# Fitting a minibinder around an arginine loop of an acyl-CoA thioesterase

An exposed arginine marks this site on an acyl-CoA thioesterase from an Acidobacteriaceae bacterium. It sits in a loop beside a largely nonpolar patch of strands, with more basic residues around the rim. The starting design, a 91-residue minibinder, laid a four-stranded sheet across this surface. All structures here were predicted, and every change in binding was a computer model's judgement of those structures rather than a measurement.

Target sequence: MKARANNSPKQMPRRERFRFETRIRFIDTDASGRIHYTAMFRYFESAEIEFMRTLGISYSGGGDYAFPRVHVDCDFMLAIKHDDLVEIEVSLRKLGRSSMRLEFQTYMGDALAAKGAVVIVCMDRRTGRPLTIPEELRSKLSSALSNSEA

Starting binder: MEIWYQAFELEDGDRYAEIFLVREDGRNRLFVTVYPDDDDDFDDDDDEVVEVDVEFDPDDRDELEAILSTLPFSREELDEVLDGIEEYAAQ

Predicted structure:
């Protein structure tokens, strides 16, 4: 059965948009006081970790699986500076057989200041073969899937 | 170990493809999975999943085309995947 994108059941909005609030630290800025372009990926990672924690997913212990990142991007729309308070919204946009796509939107107040994405793949640590995401993990991730609506 | 990754929704709007090229020690392995976009359960008996798992010679385009032609790609999709693999493998 094909899931329909955004057909207005209240249960979808009850997942509530996950937002991670943080301040831009001085150490993460360049001489102009703006966030260093690579630092935004570290803030995305912090937001991702907390997002996964709400799903009961921990990054402790690797076992036989590796989860390399094979794609990252970020577009900056507004200058982000030291001590700015930001909220980073994390969305699981696609859950594939061996891959997942997370999207990030960084807000200053109501203004979108940056957005980006990360693709994480599931692979056998020893052989480098892509593996189907383990069922226990897939079950947790599926509960958070955004059904192709932002 | 190097990983090249591509994924897209097929032109039919119902299926999704995941493509991995894994390069290690001069060996090139191609993994492709095509599956229904709304499939939540990937078990061994799912007949709607089509897979490729092969080692290939990046200098042999005819071999790659023959391999990829077993997948339900349109001509345009096949050509784009072929071009992407060849461009990556030339690095």
């Amino acid at each position: 059965m094909k899931a329909r994108a955004n057909n207005s059941p209240k249960q979808m909005p009850r997942r509530e948009r996950f937002r991670f609030e943080t301040r831009i630290r001085f150490i993460d800025t360049d001489a102009s006081g703006r966030i260093h372009y690579t630092a935004m990926f570290r803030y995305f990672e912090s937001a991702e970790i907390e997002f996964m924690r709400t799903l009961g997913i921990s990054y402790s212990g690797g076992g036989d699986y590796a989860f390399p990142r094979v794609h990252v991007d970020c577009d900056f729309m507004l200058a982000i500076k030291h001590d700015d308070l930001v909220e980073i919204e994390v969305s699981l946009r696609k859950l594939g057989r061996s891959s997942m796509r997370l999207e990030f939107q960084t807000y200053m107040g109501d203004a979108l200041a940056a957005k980006g994405a990360v693709v994480i793949v599931c692979m056998d640590r020893r052989t480098g073969r892509p593996l189907t995401i383990p069922e226990e993990l897939r079950s947790k991730l599926s509960s958070a899937l955004s059904n192709s609506e932002a | 170990m190097e990983i090249w990754y591509q994924a897209f929704e097929l032109e039919d709007g119902d299926r999704y493809a995941e493509i991995f090229l894994v390069r290690e020690d001069g060996r090139n392995r191609l993994f492709v999975t095509v599956y229904p976009d709304d499939d939540d359960d990937f078990d061994d008996d799912d007949d709607e999943v089509v897979e490729v798992d092969v080692e290939f010679d990046p200098d042999d385009r005819d071999e790659l085309e023959a391999i990829l032609s077993t997948l339900p790609f349109s001509r345009e999709e096949l050509d784009e995947v072929l071009d992407g693999i060849e461009e990556y493998a030339a690095q």

Each mutant was made from the best design so far and compared with it. Swaps always refer to binder residues.

## The nonpolar patch and its rim

Phe31Tyr, on the binder's third strand, ranked worse than the starting design. Both rings lay against the target's Arg129 and Pro130, so the contacts did not explain the drop. The added hydroxyl gained no hydrogen bond to the target and may have been costly to shield from water.

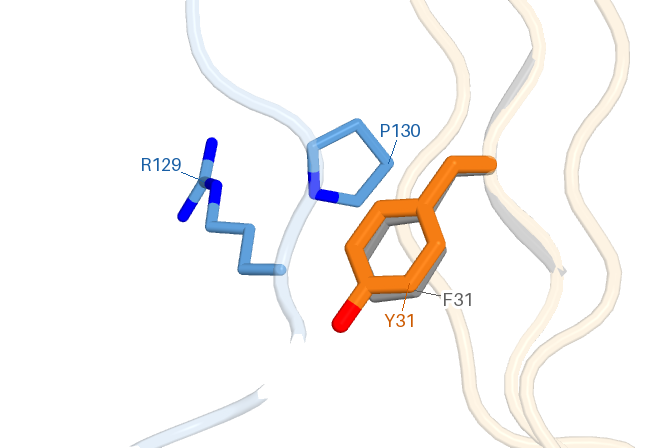
Phe31Tyr beside the target's Arg129 and Pro130, with the old side chain in gray, the new one in orange and target residues in blue. These views use one predicted model apiece and draw its polar contacts as dashes; the text follows the consensus of the predictions, so the two can differ.

The double mutant Phe20Leu/Glu51Gln ranked far worse, and its position on the target became uncertain. Phe20, on the second strand, had covered the target's Ser98, Val121 and Pro130, while Glu51, on the fourth, had formed a salt bridge with the target's Arg97. Leucine lacks the broad ring and glutamine lacks the charge, so either swap could have been responsible.

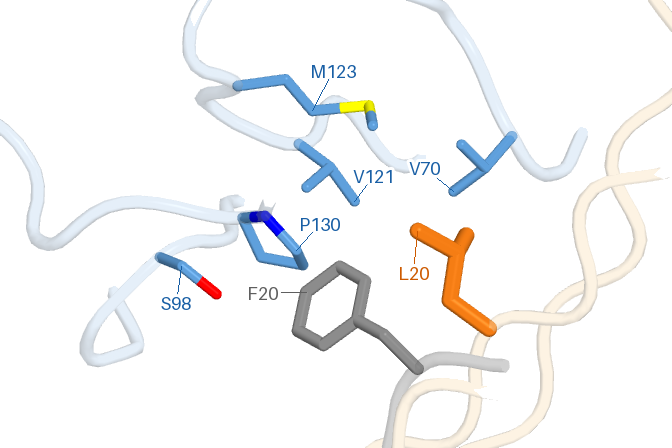
Phe20Leu among the target's Val70, Ser98, Val121, Met123 and Pro130.

With Tyr5Val/Glu18Trp, the binder again ranked far worse and had no reliable placement. Tyr5, on the first strand, had rested on the target's Val70, Val119 and Val121 and hydrogen-bonded to its Ser99. Glu18, on the second, had hydrogen-bonded to the target's backbone from Arg97 to Ser99 and to the Ser99 side chain. Valine has little reach and tryptophan cannot stand in for a carboxylate, but their effects could not be separated.

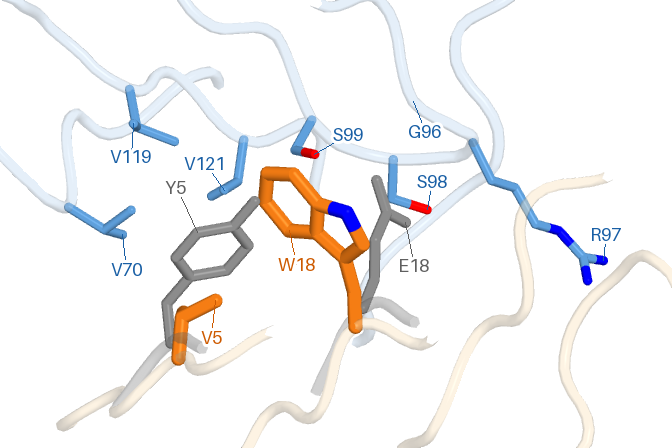
Tyr5Val/Glu18Trp overlaid on the earlier pose, near the target's Val70, Arg97, Ser98, Ser99, Val119 and Val121.

Ile3Val trimmed one carbon from a first-strand side chain and ranked worse. Isoleucine had touched the target's Pro68, Val70 and Met123, whereas valine no longer reached Pro68. The extra length probably helped fill this end of the patch. The starting design remained the best so far.

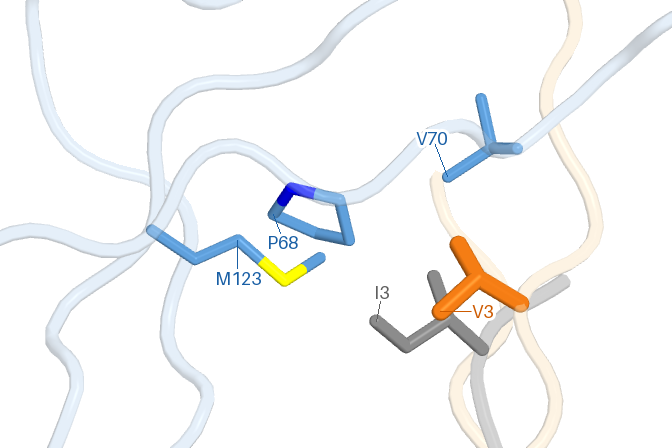
Ile3Val next to the target's Pro68, Val70 and Met123.

## The binder's acidic loop and outlying positions

Asp44Glu, in the acidic loop after the third strand, ranked better. The aspartate had made no lasting contact with the target, and the longer glutamate only grazed the target's Thr132. More happened nearby, where the binder's Asp40 came to rest against the target's Lys94 and Leu95 and formed a salt bridge with the lysine. The benefit may therefore have been indirect, through a better-seated loop. This mutant became the best design so far, and Glu44 was carried forward.

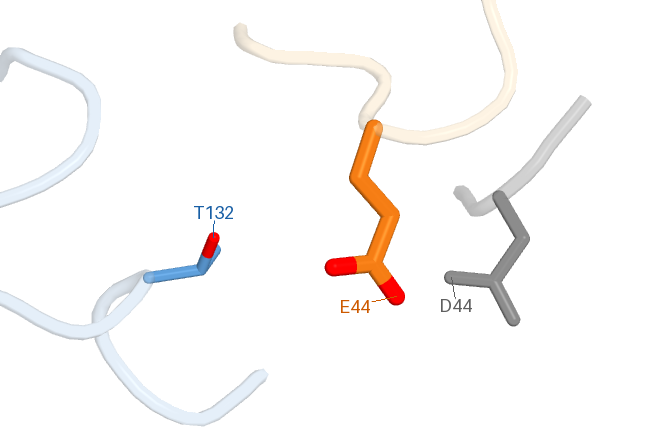
Asp44Glu near the target's Thr132, with the old binder overlaid on the new pose.

Ala7Lys/Asp40Pro ranked far worse, leaving no trustworthy model of the complex. Ala7, on the first strand, had not engaged the target, but Asp40 had paired with the target's Lys94 and touched its Leu95 and Leu145. Proline removes that charge and constrains the backbone, which could have unsettled the loop. The lysine, bringing positive charge toward a basic site, may also have contributed.

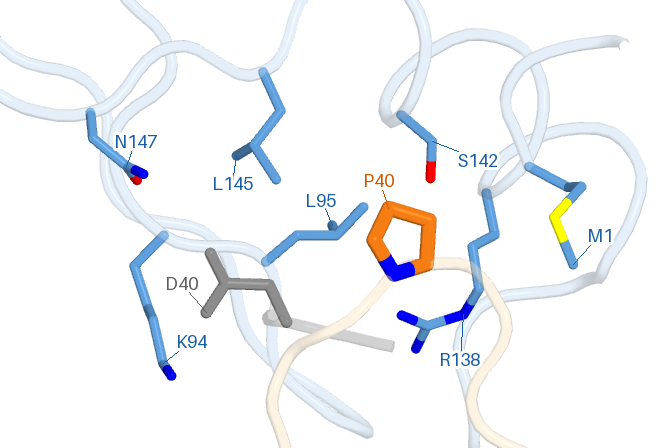
Asp40Pro overlaid on the earlier pose, near the target's Lys94, Leu95, Arg138 and Leu145.

Two swaps in the same loop, Asp37Gln/Phe42Asp, together ranked far worse. Asp37's salt bridge with the target's Lys94 dwindled to a glancing touch from glutamine. Phe42 had leaned on the target's Arg97 and Thr132, but aspartate found no stable partner. The binder's Asp40 also let go of Lys94 and Leu95, although its Glu51 regained a salt bridge with Arg97. Simply moving a negative charge along the loop, at the expense of a ring, did not preserve the fit.

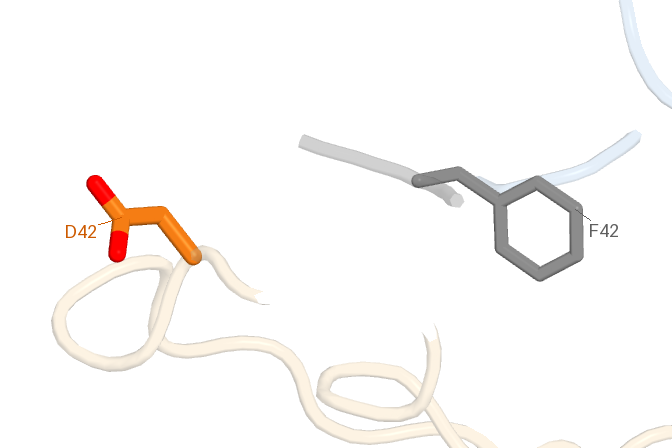
Position 42 for Phe42Asp, with the old binder overlaid on the new pose and no target residue close enough to draw.

Phe73Leu, in a different binder loop, ranked worse. Neither side chain held a contact with the target, so the interface offered no explanation. A change in the binder's own packing was one possibility.

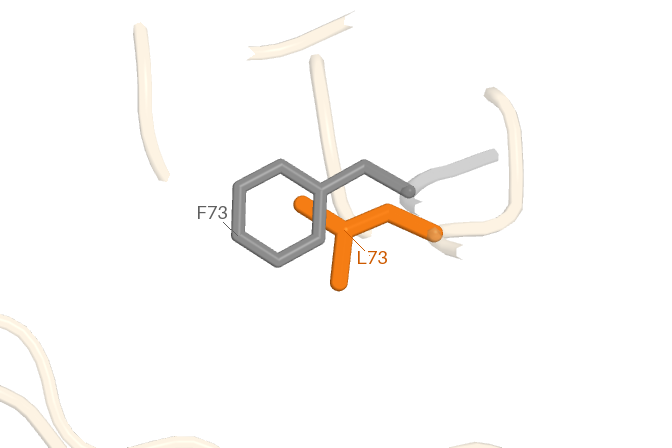
Phe73Leu, with no target residue close enough to draw.

## The target's Arg97 loop and the binder around it

For Thr33Ile/Tyr35Glu, both on the third strand, the ranking was far worse and the binding pose unresolved. Both original residues had pressed against the target's Arg97, with Thr33 hydrogen-bonding to that residue and Tyr35 to its backbone. The pair of swaps removed the threonine's hydroxyl and the tyrosine's ring at once, so this mutant alone could not show which mattered.

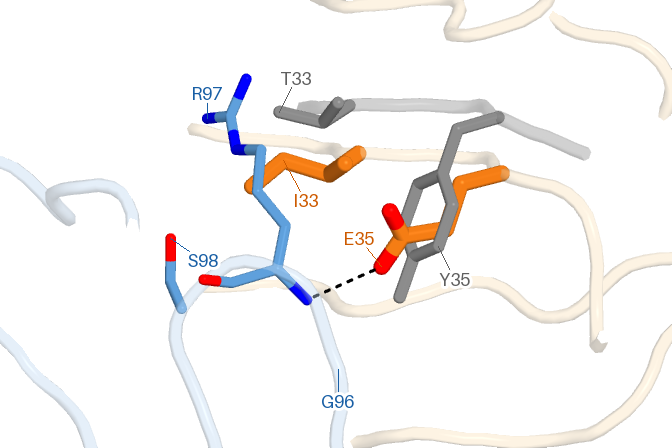
Thr33Ile/Tyr35Glu beside the target's Gly96, Arg97 and Ser98.

Phe20Met ranked far worse on its own, and the binder could not be placed with confidence. In the best design so far, Phe20 spanned the target's Ser98, Val121, Met123 and Pro130. Methionine is also nonpolar, but it is narrow and flexible. Together with the earlier leucine mutant, this suggested that the spot needed the flat, rigid shape of a ring.

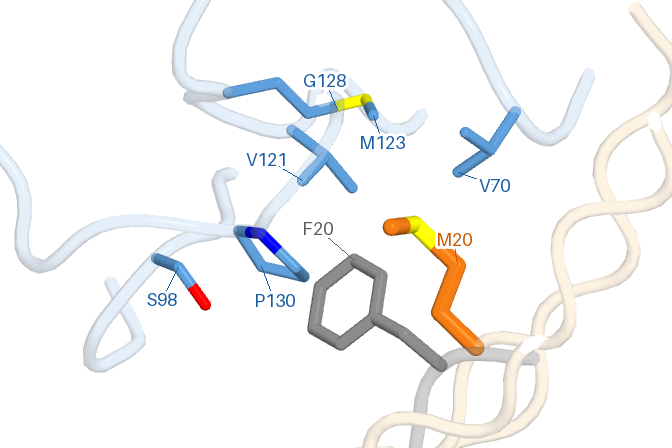
Phe20Met amid the target's Val70, Ser98, Val121, Met123 and Pro130.

Glu18Asp/Glu24Phe, both on the second strand, ranked worse. Aspartate kept the charge but only brushed the target's Arg97, Ser98 and Ser99, where glutamate had made hydrogen bonds. Phe24 created new packing against the target's Arg126, Thr127 and Gly128.

Elsewhere, the binder's Tyr35 traded its hydrogen bond to the Arg97 backbone for one to the target's Lys94. Glu51 paired with Arg97, while Asp37 lost its salt bridge and Asp40 its packing with Lys94. The shorter acid may have let the interface slip, though the second swap left that uncertain.

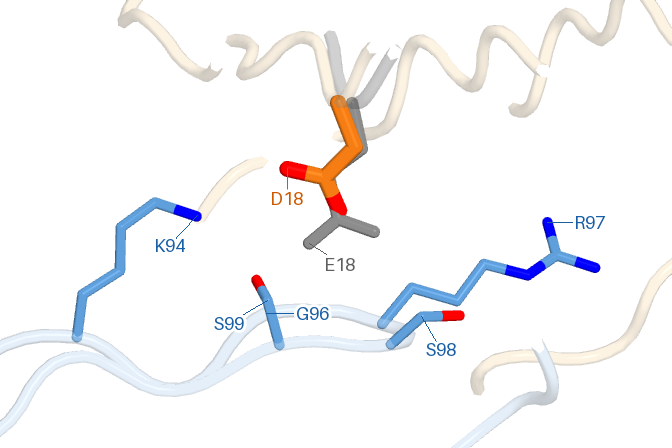
Glu18Asp beside the target's Lys94, Gly96, Arg97, Ser98 and Ser99.

Glu80Arg reversed a charge on the binder's second helix and ranked about the same. Neither residue engaged the target, which probably explained the indifference. The swap was not kept.

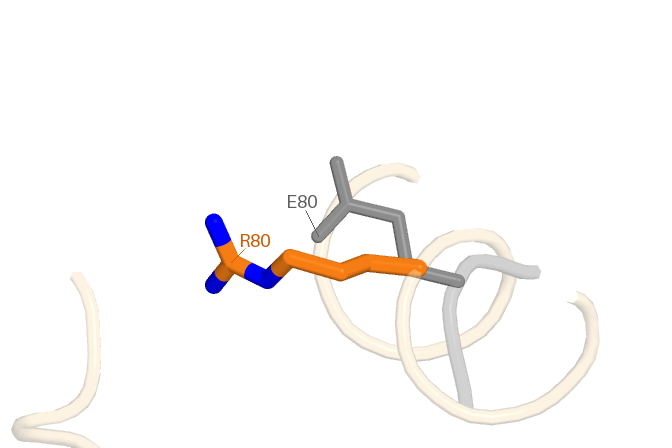
Glu80Arg, with no target residue near enough to be shown.

The single swap Glu18Tyr ranked far worse, with no dependable pose. Glutamate had lain against the target's Gly96 and Arg97, hydrogen-bonding to the backbone of Arg97 and Ser98 and to the Ser99 side chain. A carboxylate can accept several hydrogen bonds in a small space, which a bulky ring with one hydroxyl probably could not match.

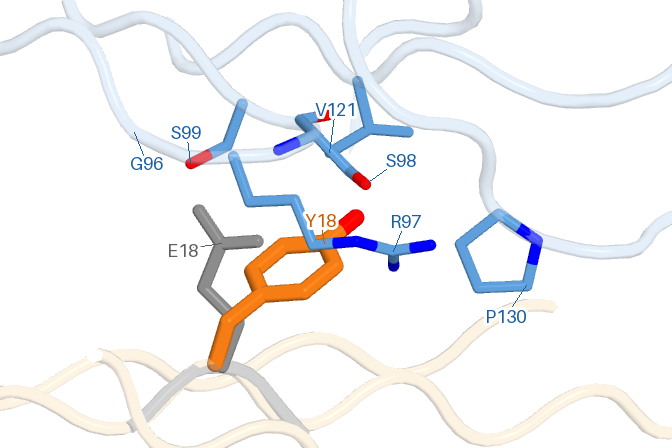
Glu18Tyr overlaid on the earlier pose, near the target's Gly96, Arg97, Ser98 and Ser99.

When Glu18Asp/Phe31Gly was tried, it ranked far worse and the docking became unclear. Besides shortening the acid, it stripped away the ring that had covered the target's Arg129 and Pro130. The other Asp18 mutant had fallen less, which hinted at an added cost from glycine, a residue that also tends to destabilize strands. The comparison was imperfect because that mutant had carried Phe24.

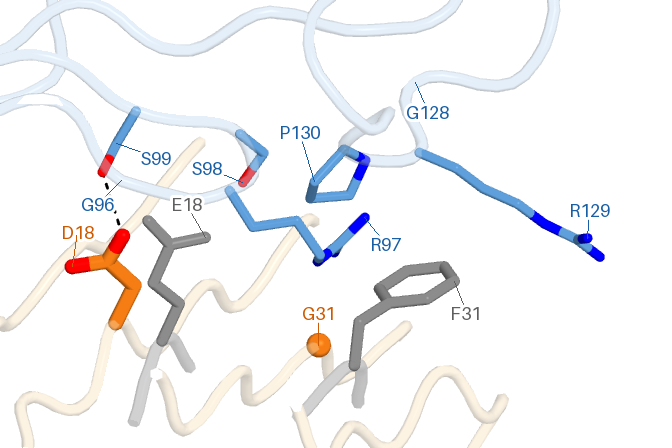
Glu18Asp/Phe31Gly with the target's Gly96 to Ser99 and Gly128 to Pro130.

Phe42Met/Glu51Tyr also ranked far worse. Methionine touched the target's Arg138 in place of Arg97 and Thr132. Tyr51 hydrogen-bonded to the target's Arg129, whereas Glu51 had only skimmed Arg97. Meanwhile, the binder's Tyr35 lost its bond to the Arg97 backbone, and Asp40 lost its salt bridge with the target's Lys94. Both mutants lacking Phe42 had thus loosened the acidic loop's hold on Lys94, although neither isolated that swap.

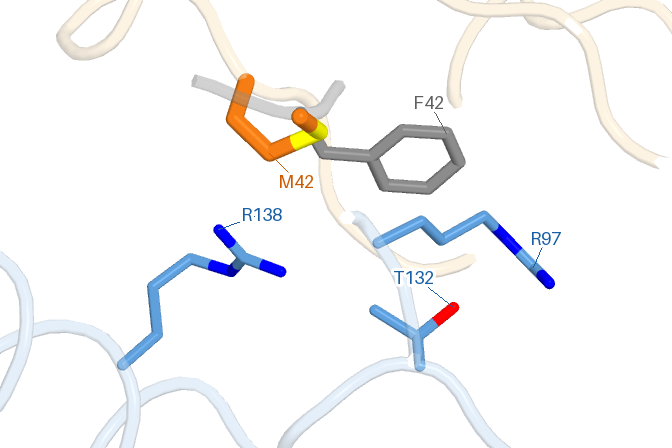
Phe42Met near the target's Arg97, Thr132 and Arg138.

## The target's valine cluster and neighboring loop

Tyr5Phe/Glu63Gln ranked better. Phenylalanine kept the packing against the target's Val70, Ser99, Val119 and Val121 while giving up the hydrogen bond to Ser99. Position 63, on the binder's first helix, stayed clear of the target before and after. A plain ring may have suited the valines better than one with a hydroxyl to bury, but the swaps were not tested separately. Both were carried forward in the new best design so far.

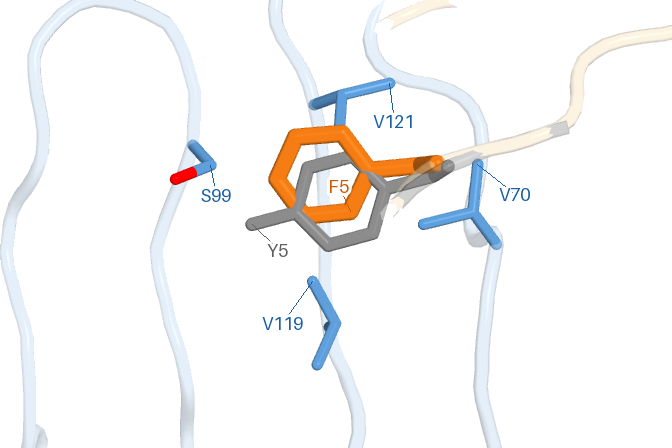
Tyr5Phe against the target's Val70, Ser99, Val119 and Val121.

Tyr35Glu, this time alone, ranked far worse. Glutamate retained the packing and backbone hydrogen bond with the target's Arg97, and even added a salt bridge. However, the binder's Phe42 came away from the target's Arg97 and Thr132, and its Arg29 lost a hydrogen bond to the backbone of the target's Thr127. The tyrosine ring may have organized the surrounding interface, which would also fit the earlier Thr33Ile/Tyr35Glu result.

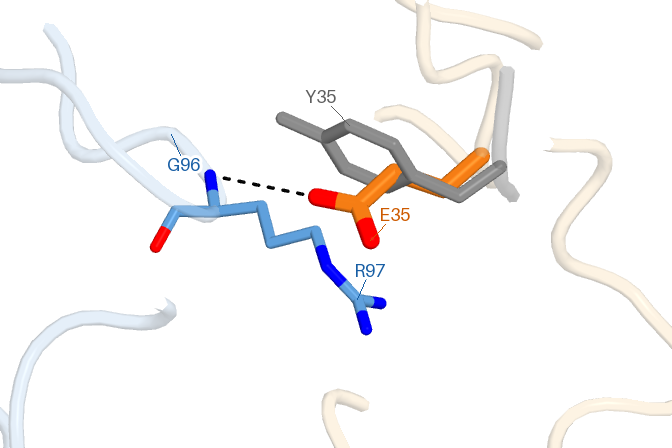
Tyr35Glu beside the target's Gly96 and Arg97.

## The complete interface

The best design overall carried Tyr5Phe/Asp44Glu/Glu63Gln. It ranked far better than the start, and its interface was predicted with confidence. In this model, the binder's Glu44 packed against and hydrogen-bonded to the target's Thr132. Asp37 held the salt bridge with the target's Lys94, while Asp40 touched only the target's Leu145.

Final binder: MEIWFQAFELEDGDRYAEIFLVREDGRNRLFVTVYPDDDDDFDEDDDEVVEVDVEFDPDDRDQLEAILSTLPFSREELDEVLDGIEEYAAQ

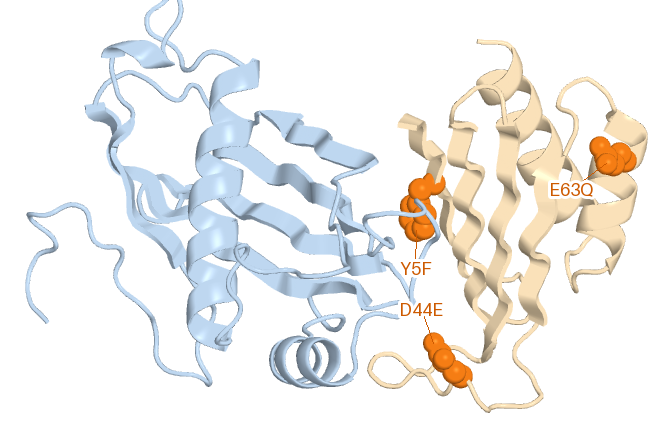
The whole final complex, with the target in pale blue, the binder in pale orange and the side chains that differ from the start as orange spheres.

On the target's nonpolar patch, from Pro68 and the valines to Met123 and Pro130, the predictions favored well-fitted hydrophobic side chains: isoleucine at binder position 3 and phenylalanine at 20 and 31. Position 5 did well with an aromatic ring and did not need a hydroxyl. At the target's Arg97 to Ser99, they favored a full-length glutamate at binder position 18 to reach the backbone, with tyrosine at 35 against the arginine. Glutamate was preferred to aspartate at 44. Evidence from paired swaps also supported keeping the binder's Phe42 and the acids at 37 and 40 near the target's Lys94, while Thr33 was never tested alone.

The predictions argued against shrinking side chains on the patch, adding a hydroxyl at 31, shortening or enlarging the residue at 18, and trading interface rings for flexible or charged groups. Although the site is rich in basic residues, a new salt bridge was not enough to improve predicted binding when the surrounding fit was lost.